Substitutions in a nanobody against an HTH hxlR-type domain-containing protein

The target was an HTH hxlR-type domain-containing protein from Bacteroidota.

Target sequence: MYGAVLKIIEMGTTTQIEPKINVRDNRSSCPISTSLEILGDNWSLILIRDLFLERTTFTDFSNSLENISSNILSDRINKLQNFNLINYRLHPNNRKVKQYYLTEAGIELYPVIYDLLIWGTKHLDMKFHPRLNDWYINNKNKNREDSIRCSILGYKKFKSVLLNY

Starting nanobody, numbered sequentially along the chain: QVQLVESGGGLVQPGGSLRLSCVASGFSISGIAMNWFRQAPGKEREFVAGVIDSYGFTYYADSVKGRFTVSRDDAKNTVYLQMNSLKPEDTGVYYCKRNRVPFEPALWGQGTQVTVSS

Predicted complex (target, then binder):
């Protein structure tokens, strides 16, 4: 029963209610504080970002510009899986390789990633990666809600290709 | 400077073969899904083939399945399209593409012409 319900919710076409994420030992009843028990480290949101960039394998994540160590990467992947923000399937060409993807709860973190990026580009004194700078120049005046919707739809299309072979 | 450059197009007879290359500059293709599109005169661009990763996850338009093979060499920052058993309807300009993802615009190459004619 739970497996079938989770499968329906994961496919994103349903009247079914997705199970709530349980956080043990949260520091307070504040949802911001409780969300940080999951996301409040240097790596979790970077992995979510990389999944939206259509990266899917441990090797892909280990090659990110932030140079995450393999033991930290393994730990953070397990944490995100345990909190039902990502899942995986076995790679069709190599059964020892996992292809990770975002769940619906994970996909709903995109607006958080987007707003963090916008806040950072506005307030931080830094040089931006050239690809991000090009995106920012072309998108700084675009409607936020449309930008978010298009990006989420693009990821869901990629996820559909990934899961259907 | 960030770009994709296709090569390997040309004139070929029906039943012939061509191998297209797409070299990326200014970014690494490692870990990034890469695609081929084509456009015949007077038609919209259409998807041809894609490769998601170096483990060989590929997918194809129905019209090219079994005839075309997409591959990648991340060490050379290059994507390939092997086109066999070519037909006149395969004629068009072939484009390499990195899909639009959050915070990065779609990137298209300039294209390479493939003409299949007797």
């Amino acid at each position: 029963m739970y497996g079938a319900v989770l499968k329906i919710i994961e496919m994103g076409t349903t009247t079914q209610i997705e199970p709530k994420i349980n956080v043990r030992d949260n520091r307070s009843s504040c949802p911001i504080s409780t969300s940080l028990e999951i996301l409040g480290d240097n790596w979790s949101l970077i992995l979510i970002r990389d999944l939206f960039l259509e990266r899917t394998t441990f090797t892909d994540f280990s090659n990110s510009l932030e140079n995450i160590s393999s033991n930290i990467l393994s730990d953070r992947i397990n944490k995100l899986q345990n909190f039902n923000l990502i899942n995986y399937r076995l790679h069709p060409n190599n059964r020892k390789v996992k292809q990770y993807y975002l769940t619906e709860a994970g996909i709903e973190l995109y607006p958080v990633i987007y707003d963090l990026l916008i806040w950072g580009t506005k307030h931080l004194d830094m040089k931006f990666h050239p690809r991000l700078n090009d995106w920012y120049i072309n998108n700084k005046n675009k409607n936020r809600e449309d930008s978010i919707r298009c990006s989420i739809l693009g990821y869901k299309k990629f996820k559909s290709v990934l899961l259907n072979y | 400077q960030v770009q994709l450059v296709e090569s390997g197009g040309g004139l070929v007879q029906p039943g012939g073969s061509l191998r297209l290359s797409c070299v990326a500059s200014g970014f690494s293709i490692s870990g990034i899904a890469m695609n081929w599109f084509r456009q015949a005169p007077g038609k919209e661009r259409e998807f041809v083939a894609g490769v998601i990763d170096s483990y060989g996850f590929t997918y194809y338009a129905d019209s090219v399945k079994g005839r075309f093979t997409v591959s990648r060499d991340d060490a050379k920052n290059t994507v390939y399209l092997q086109m066999n058993s070519l037909k006149p309807e395969d004629t068009g300009v072939y484009y390499c593409k990195r899909n639009r993802v959050p915070f990065e615009p779609a990137l298209w190459g300039q294209g390479t012409q493939v003409t299949v004619s007797s």

All structures and effects described here came from computational prediction, and none was checked by experiment.

The first design combined Y55->R and G56->S in CDR2 and was predicted to bind much more weakly than the starting nanobody. Binder Y55 had lain against target T57, H91, N94 and V97 and hydrogen bonded to T59, while both binder positions made backbone hydrogen bonds to target N93. The variant could not be placed reliably. A flexible, charged arginine may have been a poor replacement for the ring, or serine may have restricted a turn that needed glycine.

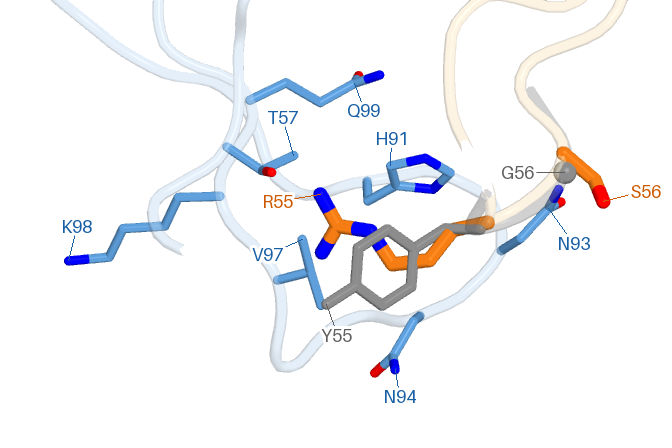
Y55->R and G56->S laid onto the earlier pose, with old side chains gray, new ones orange and target residues, including T57, H91, N93, N94 and V97, blue. The close-ups each come from a single predicted structure, whose polar contacts are dashed; the text counts only contacts that most of the models share.

With V101->N and E104->Q in CDR3, the predicted effect was negative, and the start remained the running best. Binder V101 had rested against target L53 and E54, and binder E104 had formed a salt bridge with target R131. Asparagine made a hydrophobic position polar and glutamine removed the charge needed for the bridge. Either could have mattered, but no dependable pose emerged to show which.

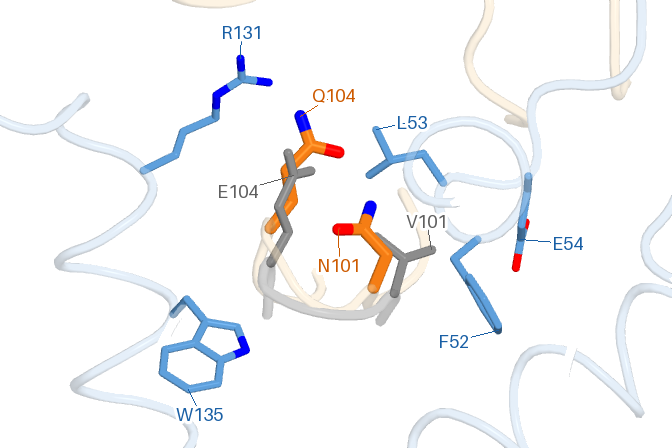
V101->N and E104->Q beside target F52, L53, E54, R131 and W135.

Pairing Y55->G in CDR2 with E104->Y in CDR3 had a strongly negative predicted effect. Glycine removed the whole side chain that had met target T57, T59, H91, N94 and V97, and tyrosine could not form a salt bridge with target R131. The binding mode became uncertain, plausibly because both loops gave up an interaction at once.

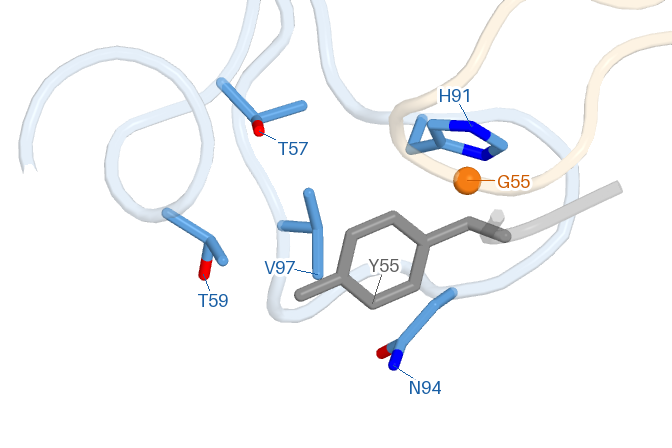
Y55->G overlaid on the earlier pose, with target T57, T59, H91, N94 and V97.

Next came F57->L in CDR2 and F103->Y in CDR3, for which predicted binding was far weaker than for the start. Binder F57 had contacted target P92, L162 and Y165, while binder F103 had sat among target Y110, I113, Y114, L117 and W135. Leucine offered less surface to the first patch, and tyrosine brought a hydroxyl that might have suited the largely hydrophobic second patch poorly. Without a trustworthy structure, both explanations remained guesses.

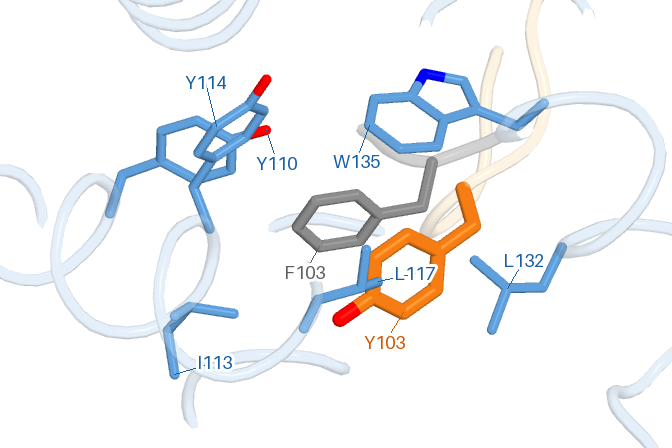
F103->Y on the earlier pose, among target Y110, I113, Y114, L117, L132 and W135.

A design carrying D53->E in CDR2 and F103->L in CDR3 was predicted to bind much more weakly. Binder D53 had hydrogen bonded to target H91 and Q99. Glutamate kept the charge, but its extra methylene could have carried the carboxylate past those partners. Leucine likewise kept position 103 hydrophobic while changing its shape. The new contacts were unresolved, but the result suggested that preserving chemical class was not enough at one or both sites.

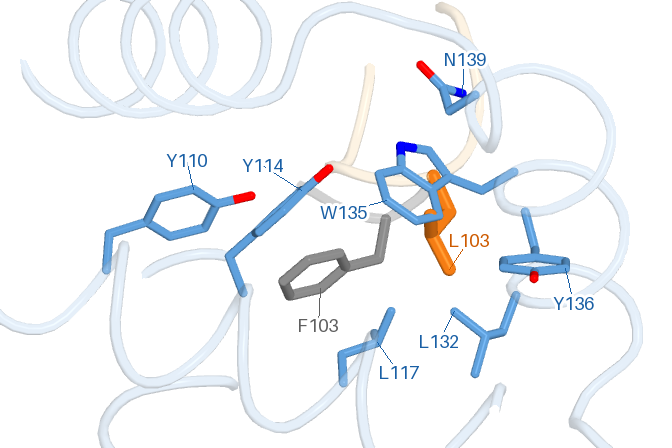
F103->L superimposed on the earlier pose near target Y110, Y114, L117 and W135.

For F57->R together with F103->Y, the predicted effect was strongly negative, and no clear binding mode was found. Arginine put a charge where the binder's phenyl ring had met the mostly nonpolar target residues P92, L162 and Y165. Because F103->Y had also accompanied F57->L, however, the tyrosine alone could have accounted for both losses.

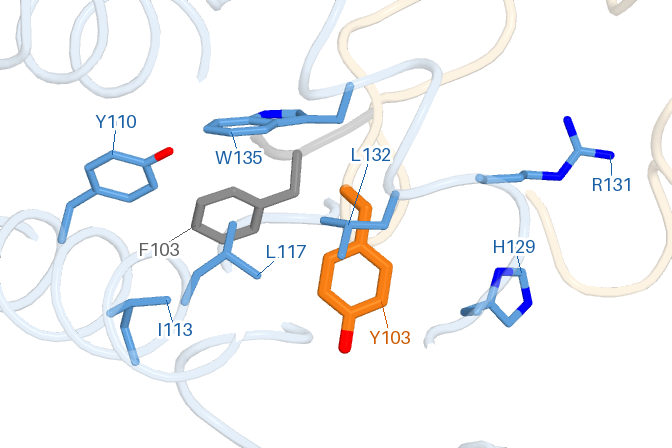
F103->Y with nearby target residues including Y110, I113, L117, H129 and W135.

Combining Y55->G in CDR2 with P102->L in CDR3 made predicted binding far weaker. Besides losing the tyrosine contacts around target H91, the binder lost a proline that had leaned on target F52 and Y110. Leucine was also nonpolar but could not constrain the backbone in the same way. The variant had no reliable placement, and the recurrence of Y55->G left the proline's own importance open.

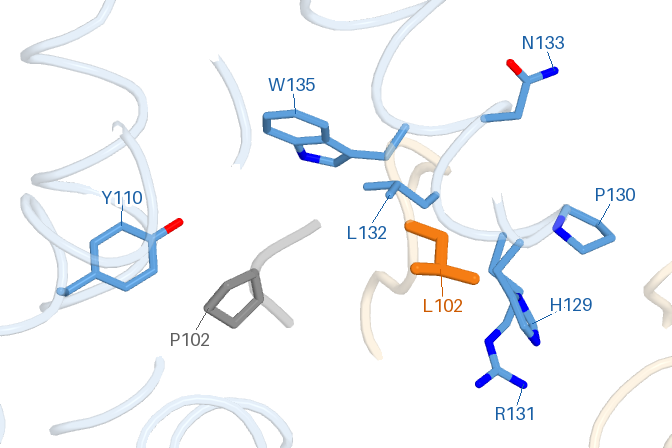
P102->L laid onto the earlier pose near target Y110, H129, R131, L132 and W135.

The substitutions Y55->W in CDR2 and V101->P in CDR3 produced a large negative predicted effect. Tryptophan was still aromatic, but it was bulkier than tyrosine and may have been unable to reproduce the hydrogen bond to target T59. Proline could have bent CDR3 where valine had met target L53 and E54. The modelled complex was too uncertain to distinguish these possibilities.

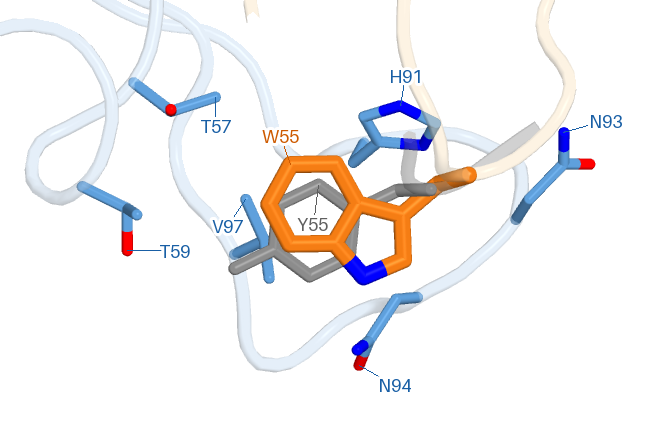
Y55->W beside target T57, T59, H91, N93, N94 and V97.

With N99->R and F103->V, both in CDR3, the nanobody was predicted to bind more weakly than the start, which was still the running best. Binder N99 had only grazed target E54. Arginine could in principle have paired with that acid, but no convincing pose supported this. Valine, meanwhile, was probably too short to reproduce the ring's contacts around target Y110 and W135.

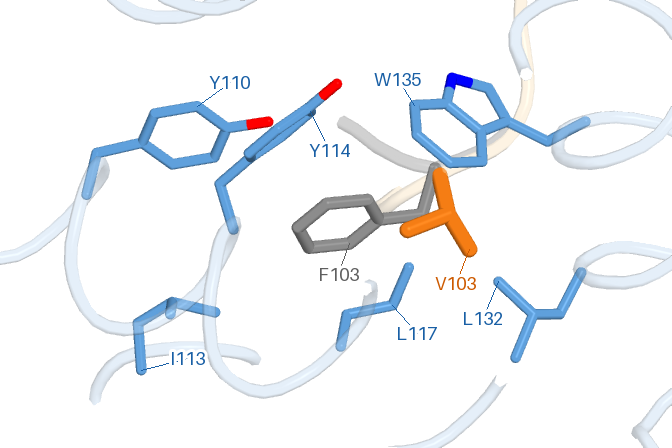
F103->V overlaid on the earlier pose, with target Y110, I113, Y114, L117, L132 and W135.

The next design joined A33->P in CDR1 with F103->T in CDR3 and was predicted to bind more tightly, becoming the running best. Binder P33 settled against target E54, which alanine had only brushed. Binder T103 gave up the hydrophobic cluster and made just glancing contact with target L65, H129 and L132.

The whole pose also shifted. Binder G31 gained a backbone hydrogen bond to target R55, binder R100 met target L53, and binder P102 met target R49. In exchange, binder D53 lost its hydrogen bond to target Q99, and binder V101 drew back from target L53 and E54. A stiffer CDR1 and a small polar residue at 103 may together have favored this arrangement, though neither substitution was tested alone.

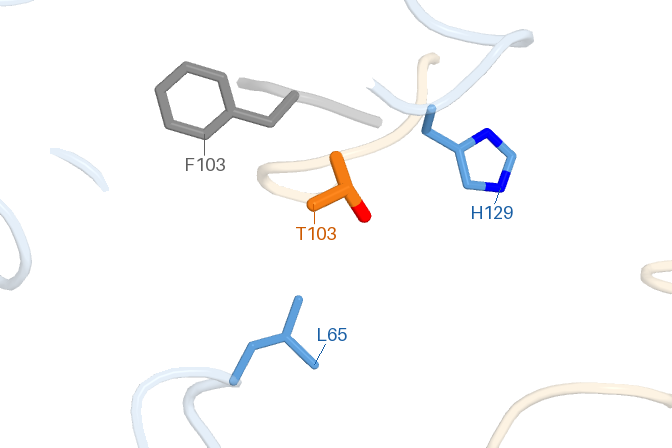
F103->T beside target L65 and H129, with the old binder laid onto the new pose.

On that background, S30->A in CDR1 and V101->I in CDR3 had a positive predicted effect, and both were carried forward. The local contacts did not explain it. Alanine lost the serine's hydrogen bond to target N63, and isoleucine, like valine, only skimmed target L53 and R55. Elsewhere, binder F57 picked up contacts with target H91 and Q99, while binder Y55 lost its contact with target N94.

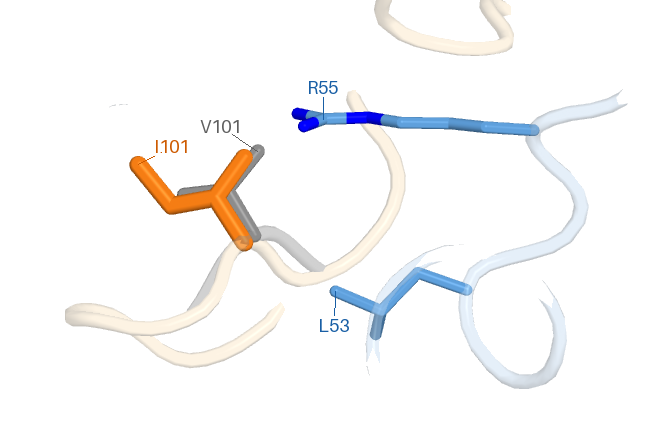
V101->I next to target L53 and R55.

Adding Y59->I in CDR2 and A106->P in CDR3 gave tighter predicted binding and a new running best. Isoleucine kept the tyrosine's contact with target V161, suggesting that an aliphatic side chain sufficed there. Binder A106 had lacked a steady partner, whereas proline lay against target W135, and proline rings often pair well with aromatic faces. Binder D53 also ceased to sit near the like charge of target D60, although binder F57 lost its recent contacts with target H91 and Q99. The added nonpolar contact and reduced repulsion may both have helped.

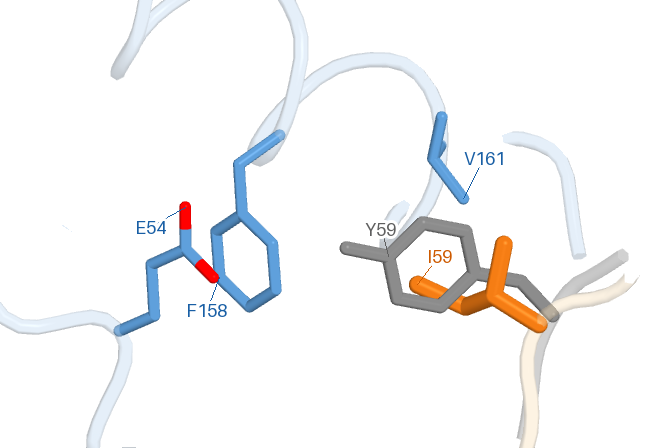
Y59->I with target E54, F158 and V161.

Against this running best, D53->M and F57->Y in CDR2 had a strongly negative predicted effect. Binder D53 had fitted against target T57 and H91 and hydrogen bonded to the histidine, a role for which methionine was poorly equipped. Tyrosine added a hydroxyl to the ring that had met target P92, L162 and Y165, perhaps crowding that patch. No reliable complex was obtained, and neither substitution was kept.

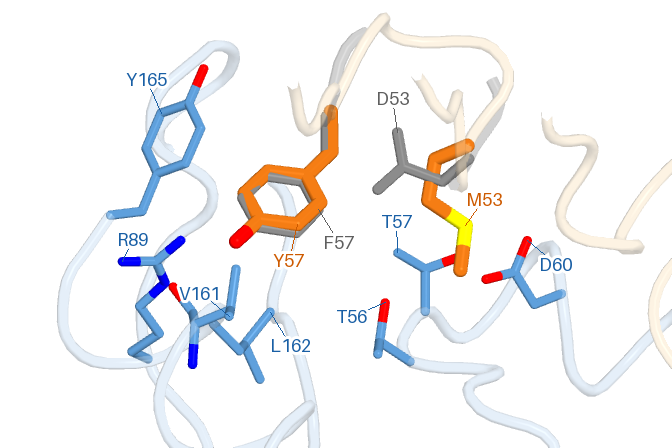
D53->M and F57->Y on the earlier pose near target T57, D60, L162 and Y165.

The CDR2 pair Y55->H and G56->R left the nanobody predicted to bind far more weakly, with its position on the target unresolved. Histidine's smaller, more polar ring probably could not cover target T57, T59, H91 and V97 as tyrosine had. Replacing glycine may also have distorted the turn that supplied the backbone hydrogen bonds to target N93.

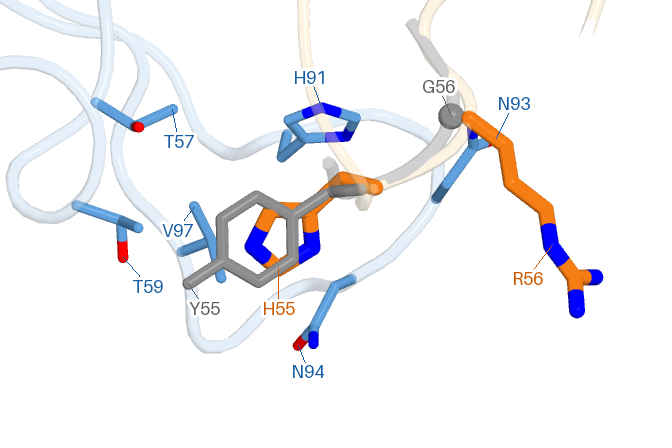
Y55->H and G56->R superimposed on the earlier pose, with target T57, T59, H91, N93, N94 and V97.

For T103->I and P106->V in CDR3, the predicted effect was negative. Isoleucine retained the threonine's contact with target L65 and added target H129, along with a backbone-to-backbone hydrogen bond to target L132. Binder E104 also came against target R131. Valine at 106, however, had no steady partner where proline had met target W135. Losing that contact or the proline's rigidity may have outweighed the gains, although a cost from isoleucine could not be excluded.

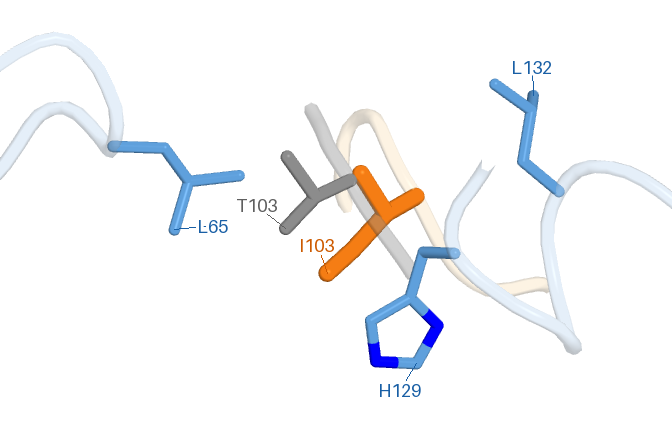
T103->I beside target L65, H129 and L132.

A design with G56->V in CDR2 and R100->D in CDR3 was predicted to bind much more weakly than the running best. Binder R100 had stretched along target L53, W135 and Y136, a surface that a short, negative aspartate seemed unlikely to cover. Branched valine could also have strained the backbone where glycine had bonded to target N93. The variant's own contacts could not be established.

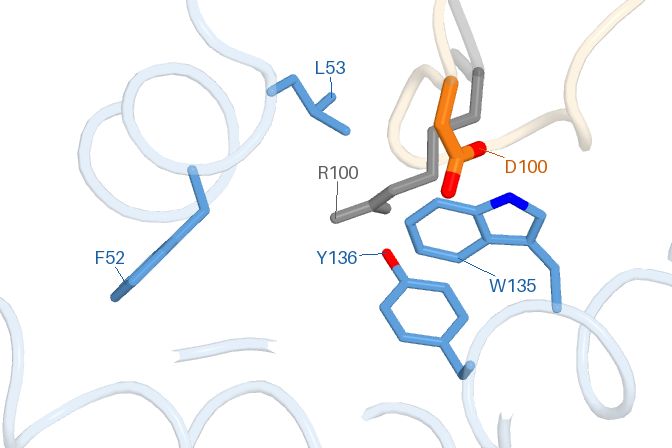
R100->D laid onto the earlier pose, with target F52, L53, W135 and Y136.

The best design overall carried S30->A, A33->P, Y59->I, V101->I, F103->T and A106->P. It was predicted to bind far more tightly than the start, and its interface was modelled with confidence.

Final sequence: QVQLVESGGGLVQPGGSLRLSCVASGFSIAGIPMNWFRQAPGKEREFVAGVIDSYGFTIYADSVKGRFTVSRDDAKNTVYLQMNSLKPEDTGVYYCKRNRIPTEPPLWGQGTQVTVSS

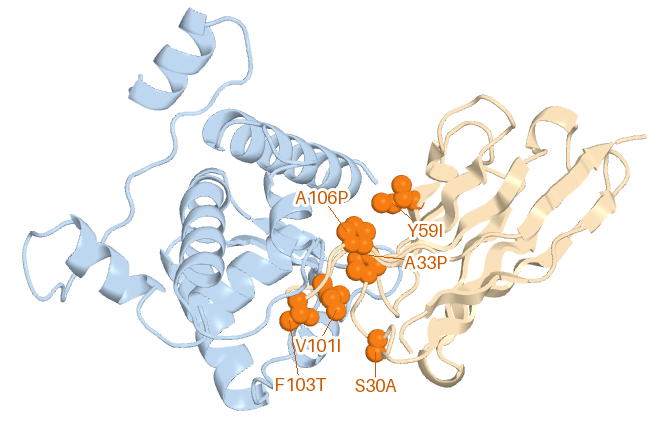
The whole final complex, with the target pale blue, the binder pale orange and side chains that differ from the start as orange spheres.

Against this target, the predictions favored keeping the center of CDR2 intact. That meant a short hydrogen bonding aspartate at binder position 53 for target H91, tyrosine at 55 for the surface around target T59, glycine at 56 beside target N93, and phenylalanine at 57 for target P92, L162 and Y165. On either side, the aliphatic binder residues I52 and I59 covered target F158 and V161. Every design that altered position 53, 55, 56 or 57 was predicted to bind far more weakly, even with similar side chains, although substitutions always came in pairs.

CDR1 and CDR3 allowed more change. Here the predictions favored proline at binder position 33 against target E54, with binder G31 and N99 hydrogen bonding to target R55 and E54, respectively. They also favored a long arginine at 100 across target L53, W135 and Y136, a small threonine at 103 by target L65, and prolines at 102, 105 and 106, the first against target R49, L53 and L65 and the other two against target W135. The changes to avoid, on this paired evidence, were disturbing the CDR2 turn, putting a short acid at 100 and giving up the proline at 106.